Designing a minibinder against a Fusobacterium DUF4325 domain

The binder covered a surface of the DUF4325 domain-containing protein from Fusobacterium where loops meet the neighboring helices, a patch of exposed hydrophobic side chains interspersed with serines, threonines and a few charges. Nothing here was made or assayed, so all structures and effects on binding are computed predictions.

Target sequence: MKIKVFEIIGGQFAVSAEKGKTLYDSIVKNISLGEIPIILDFEGIEMTISTFFNLAYGELFKDYTEEEVEKLVKFENAKEISLSQIKQVKINALKLYRRGVD

Starting binder, 94 residues: SIEDGMTPEELADEIMKMDDAAFYALVAKLYRKLPGNEEVARYVKAFLDADEEAKKNRDYGTAHDFKLYFKEFLKKISKKSEIEDEIIKILRAR

Here is the predicted structure of the unmutated complex.
């Protein structure tokens, strides 16, 4: 399932926790429907903040392992800055939610 | 010191070297100085909103990322010299 992030958040700026929650809800909905892998297309997104990814992506690690999330969610057309934020958010989420699971 | 006729690359390097408070002050002043520039207004407002949001969520590591985004913005804008000239004025007045 390909999700256009621009359409989900209604613009080019992924700079709020609330927009992050909106994207998260769309991801979980598609998982529940078996519409996987979910491809997040960042075409048209000009700015992201780590807060956005904490909600949109980091929260997934509460319910899924690192390996599962990597199979469920893919990124396309994300800027290097956004990819760096995603990596850090994943590291922090694993420490927070998955400590001692391995 | 900031000098007249900085290249786009020299200007970008100076922005990356700024302390965070100086960078935020520059962005806020740029927004006030160029209110009729749609590209500046759209980007700078989004940046200020993002900074406020990050602070609310205790996301304190965002200034470096914003400087990188600002650098990318300068590379993309069609009226680069107007914005660059205003940035140089702001930096010189410090």
């Amino acid at each position: 399932m390909k999700i256009k992030v621009f359409e989900i958040i209604g613009g080019q700026f992924a700079v709020s926790a609330e927009k992050g929650k909106t994207l998260y809800d769309s991801i979980v909905k598609n998982i529940s429907l078996g519409e996987i892998p979910i491809i997040l297309d960042f075409e048209g997104i000009e700015m992201t903040i780590s807060t956005f990814f904490n909600l949109a992506y980091g929260e997934l690690f509460k319910d899924y392992t690192e390996e599962e999330v990597e199979k469920l969610v893919k990124f396309e057309n994300a800027k290097e800055i956004s990819l760096s934020q995603i990596k850090q958010v994943k590291i922090n989420a694993l420490k927070l939610y998955r400590r001692g699971v391995d | 010191s900031i000098e007249d006729g900085m290249t786009p690359e020299e200007l970008a390097d100076e922005i990356m070297k700024m302390d965070d408070a100086a960078f935020y002050a520059l962005v806020a002043k740029l927004y006030r100085k160029l209110p009729g520039n749609e590209e500046v207004a759209r980007y700078v407002k989004a940046f200020l909103d993002a900074d406020e949001e990050a602070k609310k969520n205790r996301d304190y590591g965002t200034a470096h990322d914003f400087k990188l985004y600002f650098k990318e913005f300068l590379k993309k804008i069609s009226k680069k010299s107007e914005i660059e000239d205003e940035i140089i004025k702001i930096l010189r007045a410090r």

The binder's helix 3 lay across target F13, V15 and I49, the loop after it met target S50 and T51, and helix 4 ran past target M47, I81 and K79. Every replacement below was in the binder, and each step was compared with the working design, the best one up to that point.

Step 1. Y69→R, in helix 4, was far inferior to the starting design by the score. The tyrosine had packed against target E46, M47 and I81, while hydrogen bonding to S82 and to both the side chain and backbone of T48. The arginine variant could not be placed reliably on the target. A flexible, charged side chain was probably a poor substitute for a ring in this partly hydrophobic site.

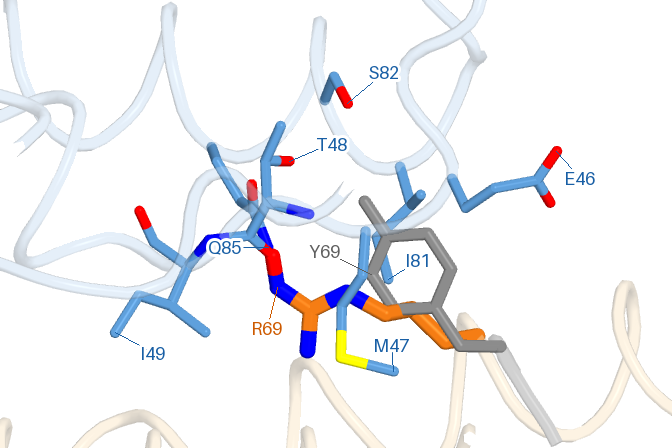
Y69→R near target M47, T48, I81 and S82, with the old side chain gray, the new one orange and target residues blue. These views use one predicted model apiece and draw its polar contacts as dashes; the text goes by what most predictions agree on, which may be fewer bonds.

Step 2. F66→A together with Y69→R also scored as far inferior. F66, one turn earlier in helix 4, had rested on target I49. Again no trustworthy complex emerged, and since the arginine alone had done as much, little could be learned about the alanine.

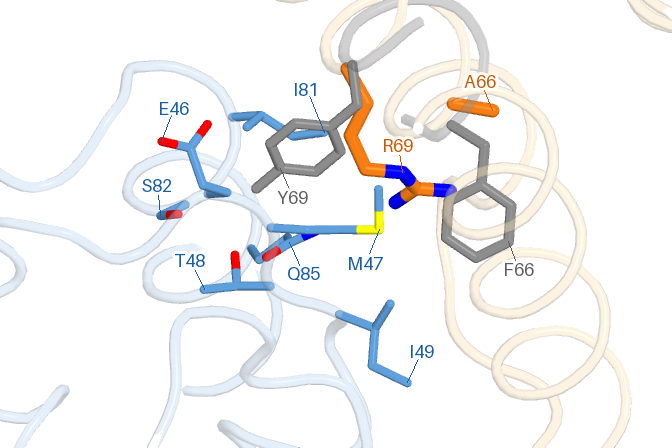
Y69→R and F66→A with target M47, T48, I49 and I81.

Step 3. F66→W gave a design inferior by the score. The larger ring kept target I49 and also reached V15 and M47, but binder D65 lost its packing on target I81, and binder E72 its salt bridge to target K79. The added bulk may have nudged helix 4 out of place.

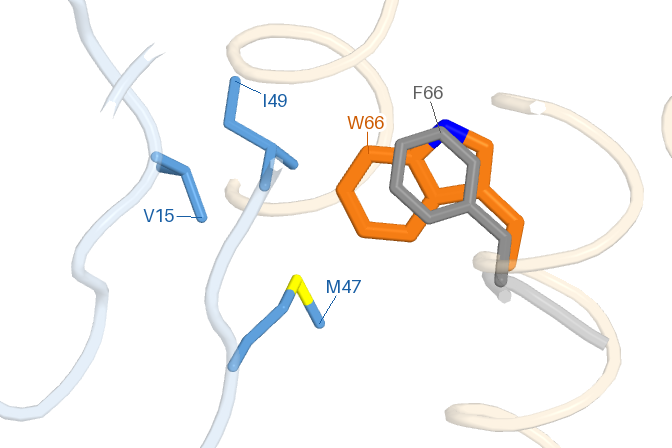
F66→W beside target V15, M47 and I49.

Step 4. With F47→Y and Y69→E, the score was far inferior. Binder F47, in helix 3, had only grazed target M47, and the variant had no dependable binding pose. Glutamate would have removed the ring at 69 and put a negative charge near target E46, a plausible cause, though the two replacements were not separated.

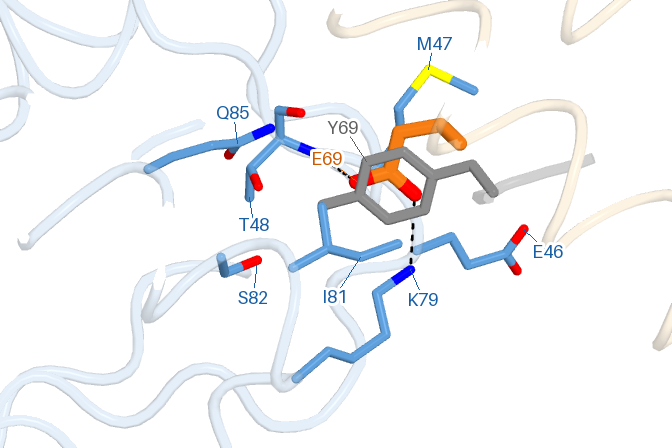
Y69→E among target E46, M47, T48, I81 and S82.

Step 5. R42→Q with Y69→L was inferior by the score. Binder R42, in helix 3, had lain against target F13. The variant's placement was too uncertain to read contacts from. Leucine kept position 69 hydrophobic, but perhaps had the wrong shape for the site; the glutamine may also have contributed.

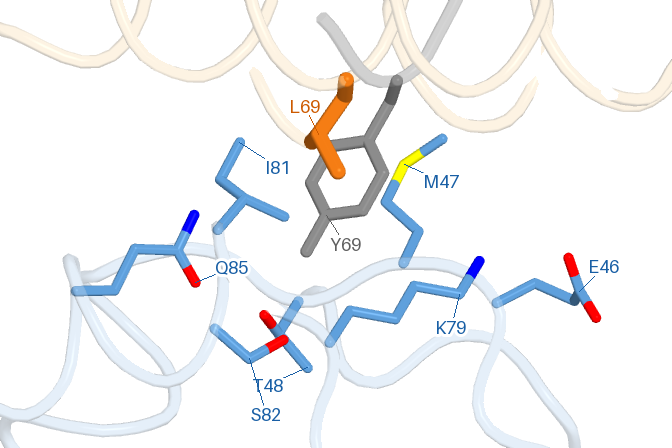
Y69→L with target M47, T48, I81 and S82.

Step 6. R42→M and F47→L together were superior by the score, and this became the working design. Methionine packed on target F13 as arginine had, but without the charge, and leucine settled against target M47, which phenylalanine had hardly reached. Both suited these hydrophobic partners, and neither could be credited alone.

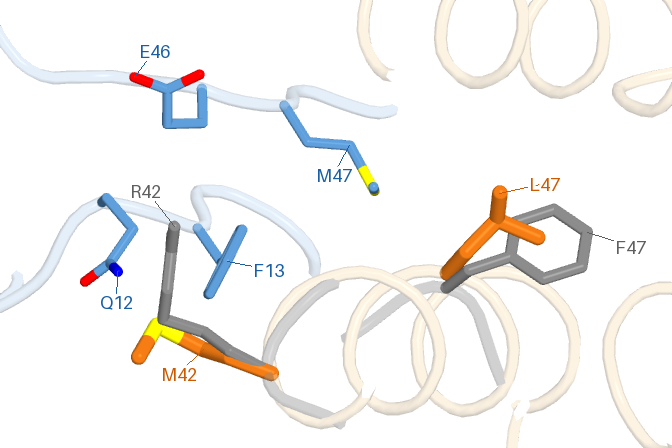
R42→M and F47→L facing target F13 and M47.

Step 7. A54→D, in helix 3, proved inferior by the score. The alanine had only brushed target I49 and T51. Aspartate packed on I49 and hydrogen bonded to the side chain and backbone of T51, while binder D59 gained contacts with target S50 and N54, and binder Y60 with target Q88. These gains did not explain the result; the cost of stripping water from a carboxylate beside I49 might have.

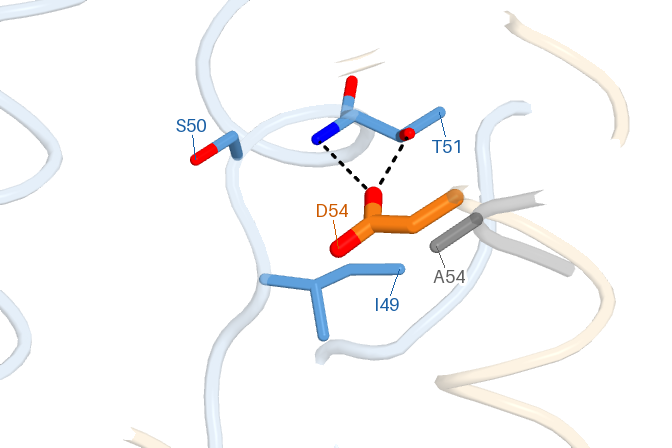
A54→D next to target I49, S50 and T51.

Step 8. The pair F66→Y and E72→K scored as inferior. Tyrosine packed on target I49 just as phenylalanine had. Lysine at 72, in helix 4, lay against target K79 and I81, but turned a salt bridge with K79 into a meeting of like charges. That seemed the likelier penalty, although the new hydroxyl at 66 could not be excluded.

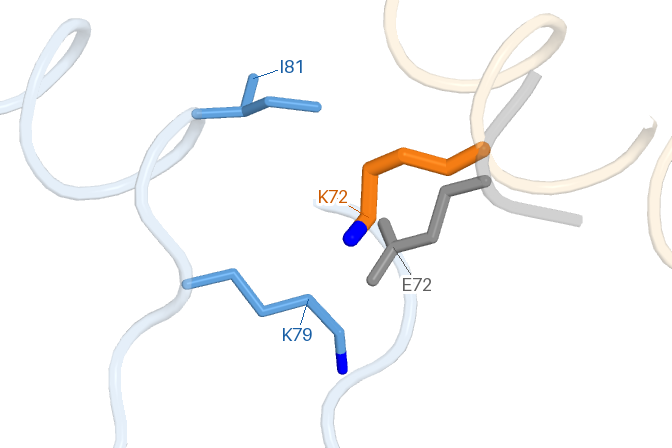
E72→K alongside target K79 and I81.

Step 9. Y69→I combined with K76→I was far inferior by the score. Binder K76, in helix 4, had sat near the like charge of target K79, but any relief from removing it went unseen, as no convincing pose was found. Short, branched isoleucine could not supply the tyrosine's hydrogen bonds and probably lacked its reach.

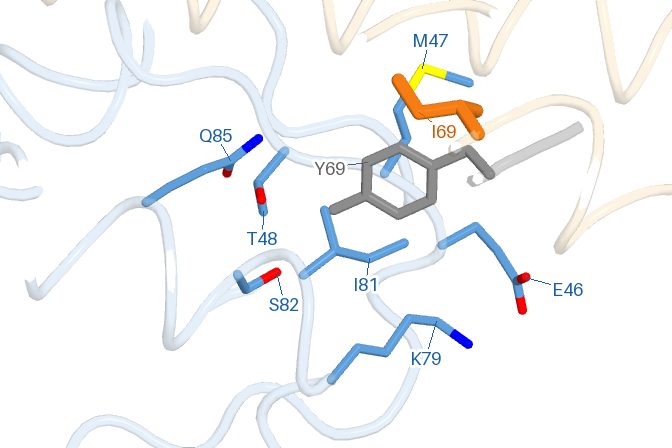
Y69→I, overlaid on the earlier design's pose, with target M47, T48, I81 and S82.

Step 10. F66→L was superior by the score and was carried forward. Leucine packed on target M47 instead of I49, and binder A50 and T62 took up packing on I49. A smaller hydrophobic side chain apparently let its neighbors close in on the target, consistent with the poorer showing of tryptophan.

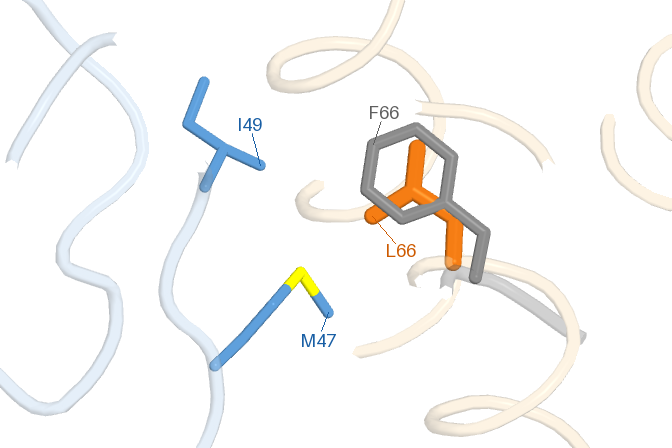
F66→L with target M47 and I49.

Step 11. D65→L, in helix 4, came out inferior by the score. Aspartate had packed on target I81 and Q85 and hydrogen bonded to Q85. Leucine touched I49 and I81 but gave up that bond, and binder T62, L66 and L68 lost their packing on target I49, M47 and I81, respectively. The polar contact may have helped hold the helix in position.

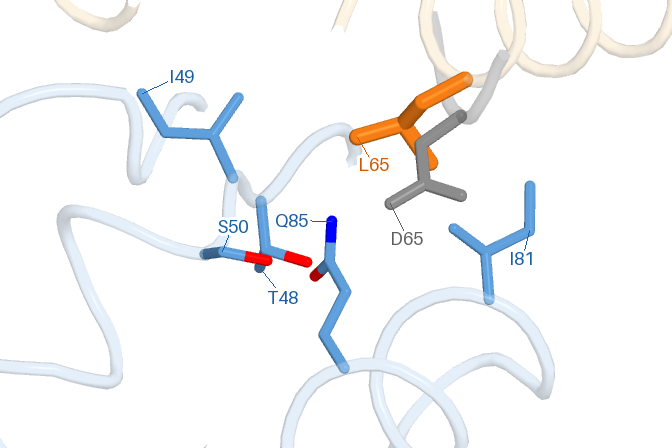
D65→L near target I49, I81 and Q85.

Step 12. M42→L with Y69→M left the score about level, and the working design was retained. Leucine still packed on target F13. Methionine at 69 lay against target M47, T48 and I81 with none of the tyrosine's hydrogen bonds. Those bonds therefore seemed dispensable, at least in this pairing, perhaps because a long, pliable, uncharged side chain could fill the site.

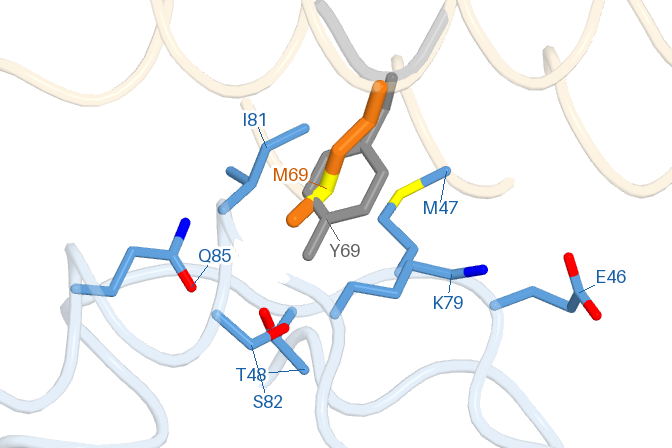
Y69→M amid target M47, T48, I81 and S82.

Step 13. M42→Q made no real difference to the score and was not kept. Glutamine only skimmed target Q12 and F13, where methionine had packed on F13. Position 42 thus appeared tolerant, which hinted that the leucine at 47 had mattered more in step 6, and the leucine at 69 in step 5.

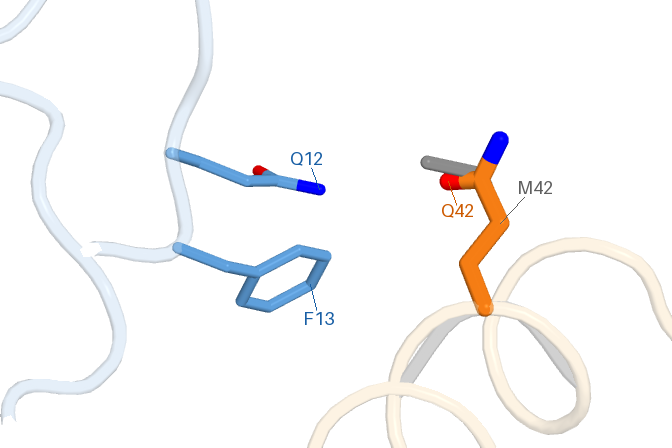
M42→Q beside target Q12 and F13.

Step 14. A54→F plus K76→Y was inferior by the score. Phenylalanine packed on target I49 and binder E53 gained target T51, but binder T62 and L66 came away from target I49 and M47. Tyrosine at 76 made no lasting contact, forfeiting a salt bridge that the lysine had made with target E46. Crowding at 54, the lost charge pair, or both could have been responsible.

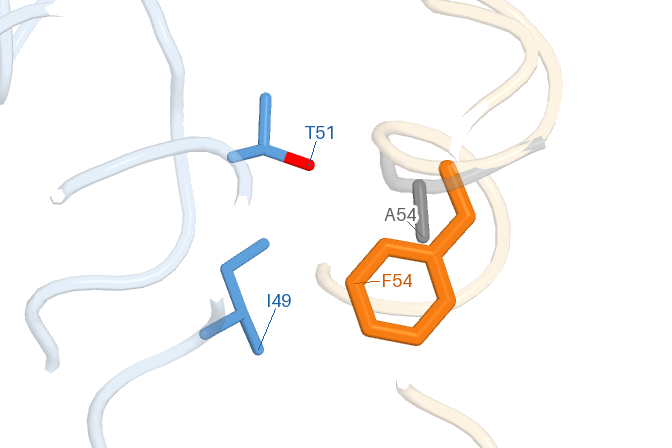
A54→F with target I49 and T51.

Step 15. E53→Y and D65→E produced a far inferior score. Binder E53, in helix 3, had packed on target V15, S16 and I49 and hydrogen bonded to the backbone of A17; tyrosine only packed on A17 and T51. Glutamate at 65 kept the bond to target Q85 and added bonds to S50, but left I81. Binder Y69 gained packing on target T48, while binder N57 lost its packing on target T51, D59 its bond to that residue's backbone, and T62 its contact with target I49. The two larger side chains had probably shifted the neighboring contacts.

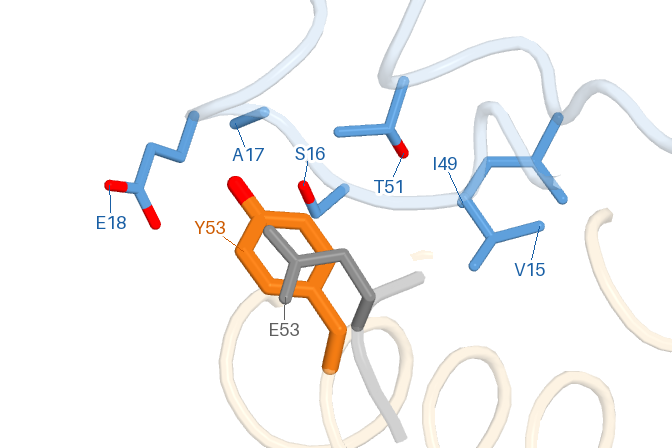
E53→Y near target V15, S16, A17, I49 and T51.

Step 16. A50→G, in helix 3, was inferior by the score. The alanine's methyl group had nestled against target V15 and I49, which glycine scarcely reached. Losing it likely left a small hydrophobic gap, and glycine also tends to destabilize helices.

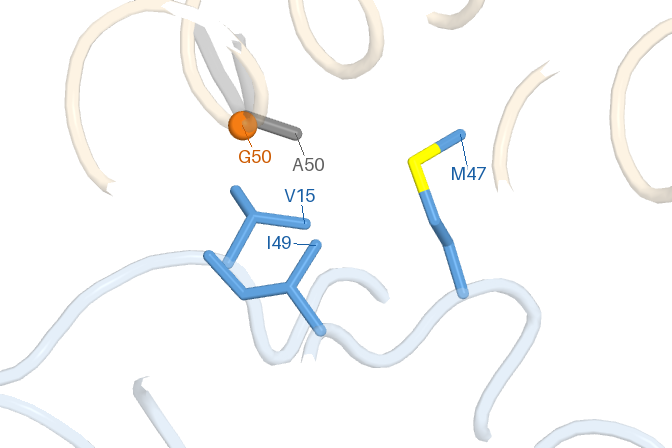
A50→G opposite target V15, M47 and I49.

Step 17. E52→K with T62→V scored as superior and became the working design. Position 52, in helix 3, had no persistent target contact before or after. At 62, in helix 4, threonine had packed on target I49, whereas valine just grazed S50. Meanwhile binder D59 gained a hydrogen bond to target S50 and packing on T51. A better seated loop may account for the gain, but which replacement caused it was unresolved.

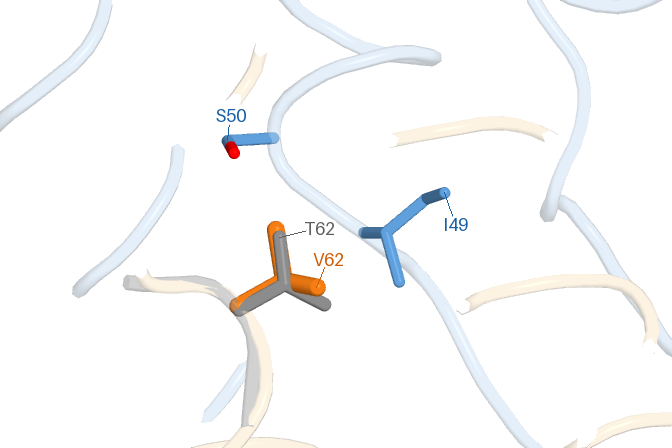
T62→V by target I49 and S50.

Step 18. A46→I together with V62→K was far inferior by the score. Isoleucine, in helix 3, packed on target F13 and M47 as alanine had, but binder M42 and Y43 both lost F13. Lysine at 62, like valine, had only a glancing contact with target S50. The pattern suggested that the bulkier residue at 46 propped the helix away from F13, though the lysine may have shared the blame.

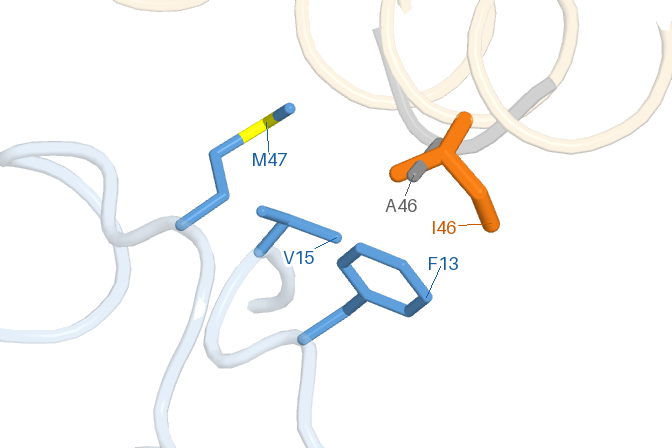
A46→I against target F13, V15 and M47.

Step 19. A25→S and R58→K left the score essentially unchanged and were not adopted. Neither position, in helix 2 and the loop after helix 3 respectively, held a contact with the target before or after, as fitted the lack of effect.

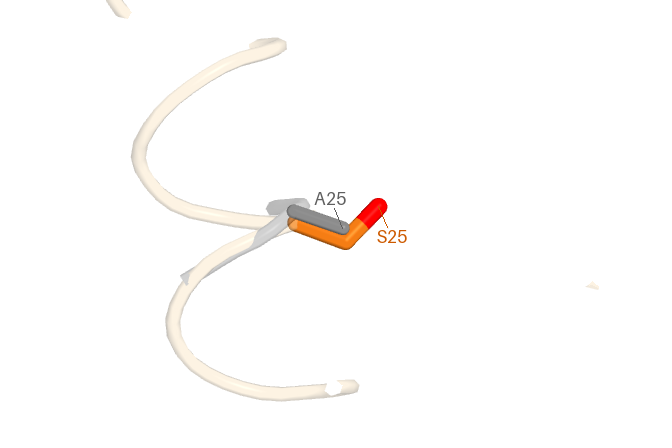
A25→S, with no target residue near enough to be drawn.

The best design overall was that of step 17, carrying R42→M, F47→L, E52→K, T62→V and F66→L. It was far superior to the start by the score, and its interface was predicted with confidence.

Final binder: SIEDGMTPEELADEIMKMDDAAFYALVAKLYRKLPGNEEVAMYVKALLDADKEAKKNRDYGVAHDLKLYFKEFLKKISKKSEIEDEIIKILRAR

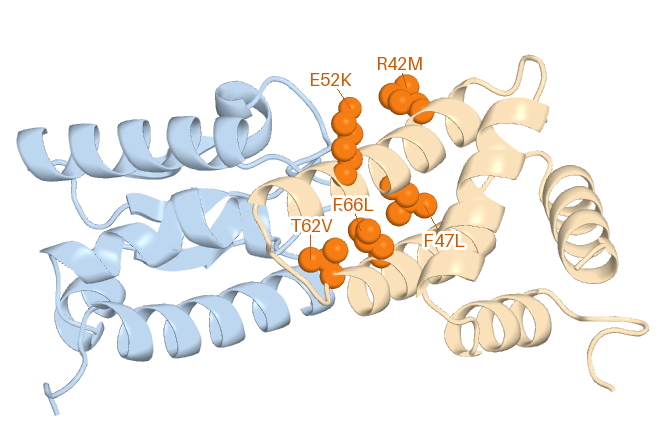
The final complex, with the target pale blue, the binder pale orange and side chains that differ from the start as orange spheres.

Against this target, the predictions favored close, modestly sized hydrophobic packing over F13, V15, M47 and I49. In the binder, that meant alanine at 46, 50 and 54, leucine at 47 and 66, and Y43 lying on target F13 and M47, while position 42 accepted methionine, leucine or glutamine. Binder position 69, between target M47 and I81, favored a long, uncharged side chain: tyrosine, with its bonds to target T48 and S82, or possibly methionine.

Around this core, the preferred designs kept polar partners for the target's polar groups: binder E53 for the backbone of target A17, binder D59 for target S50 and T51, binder D65 for target Q85, and binder E72 and K76 for target K79 and E46, respectively. The predictions argued against charged or branched aliphatic residues at binder position 69, larger rings at 66, glycine at 50, aspartate at 54 and leucine at 65. More tentatively, since the evidence came from paired replacements, they disfavored bulk at 46, 53 and 54 and a positive charge at 72. Above all, they favored side chains that fitted without displacing their neighbors.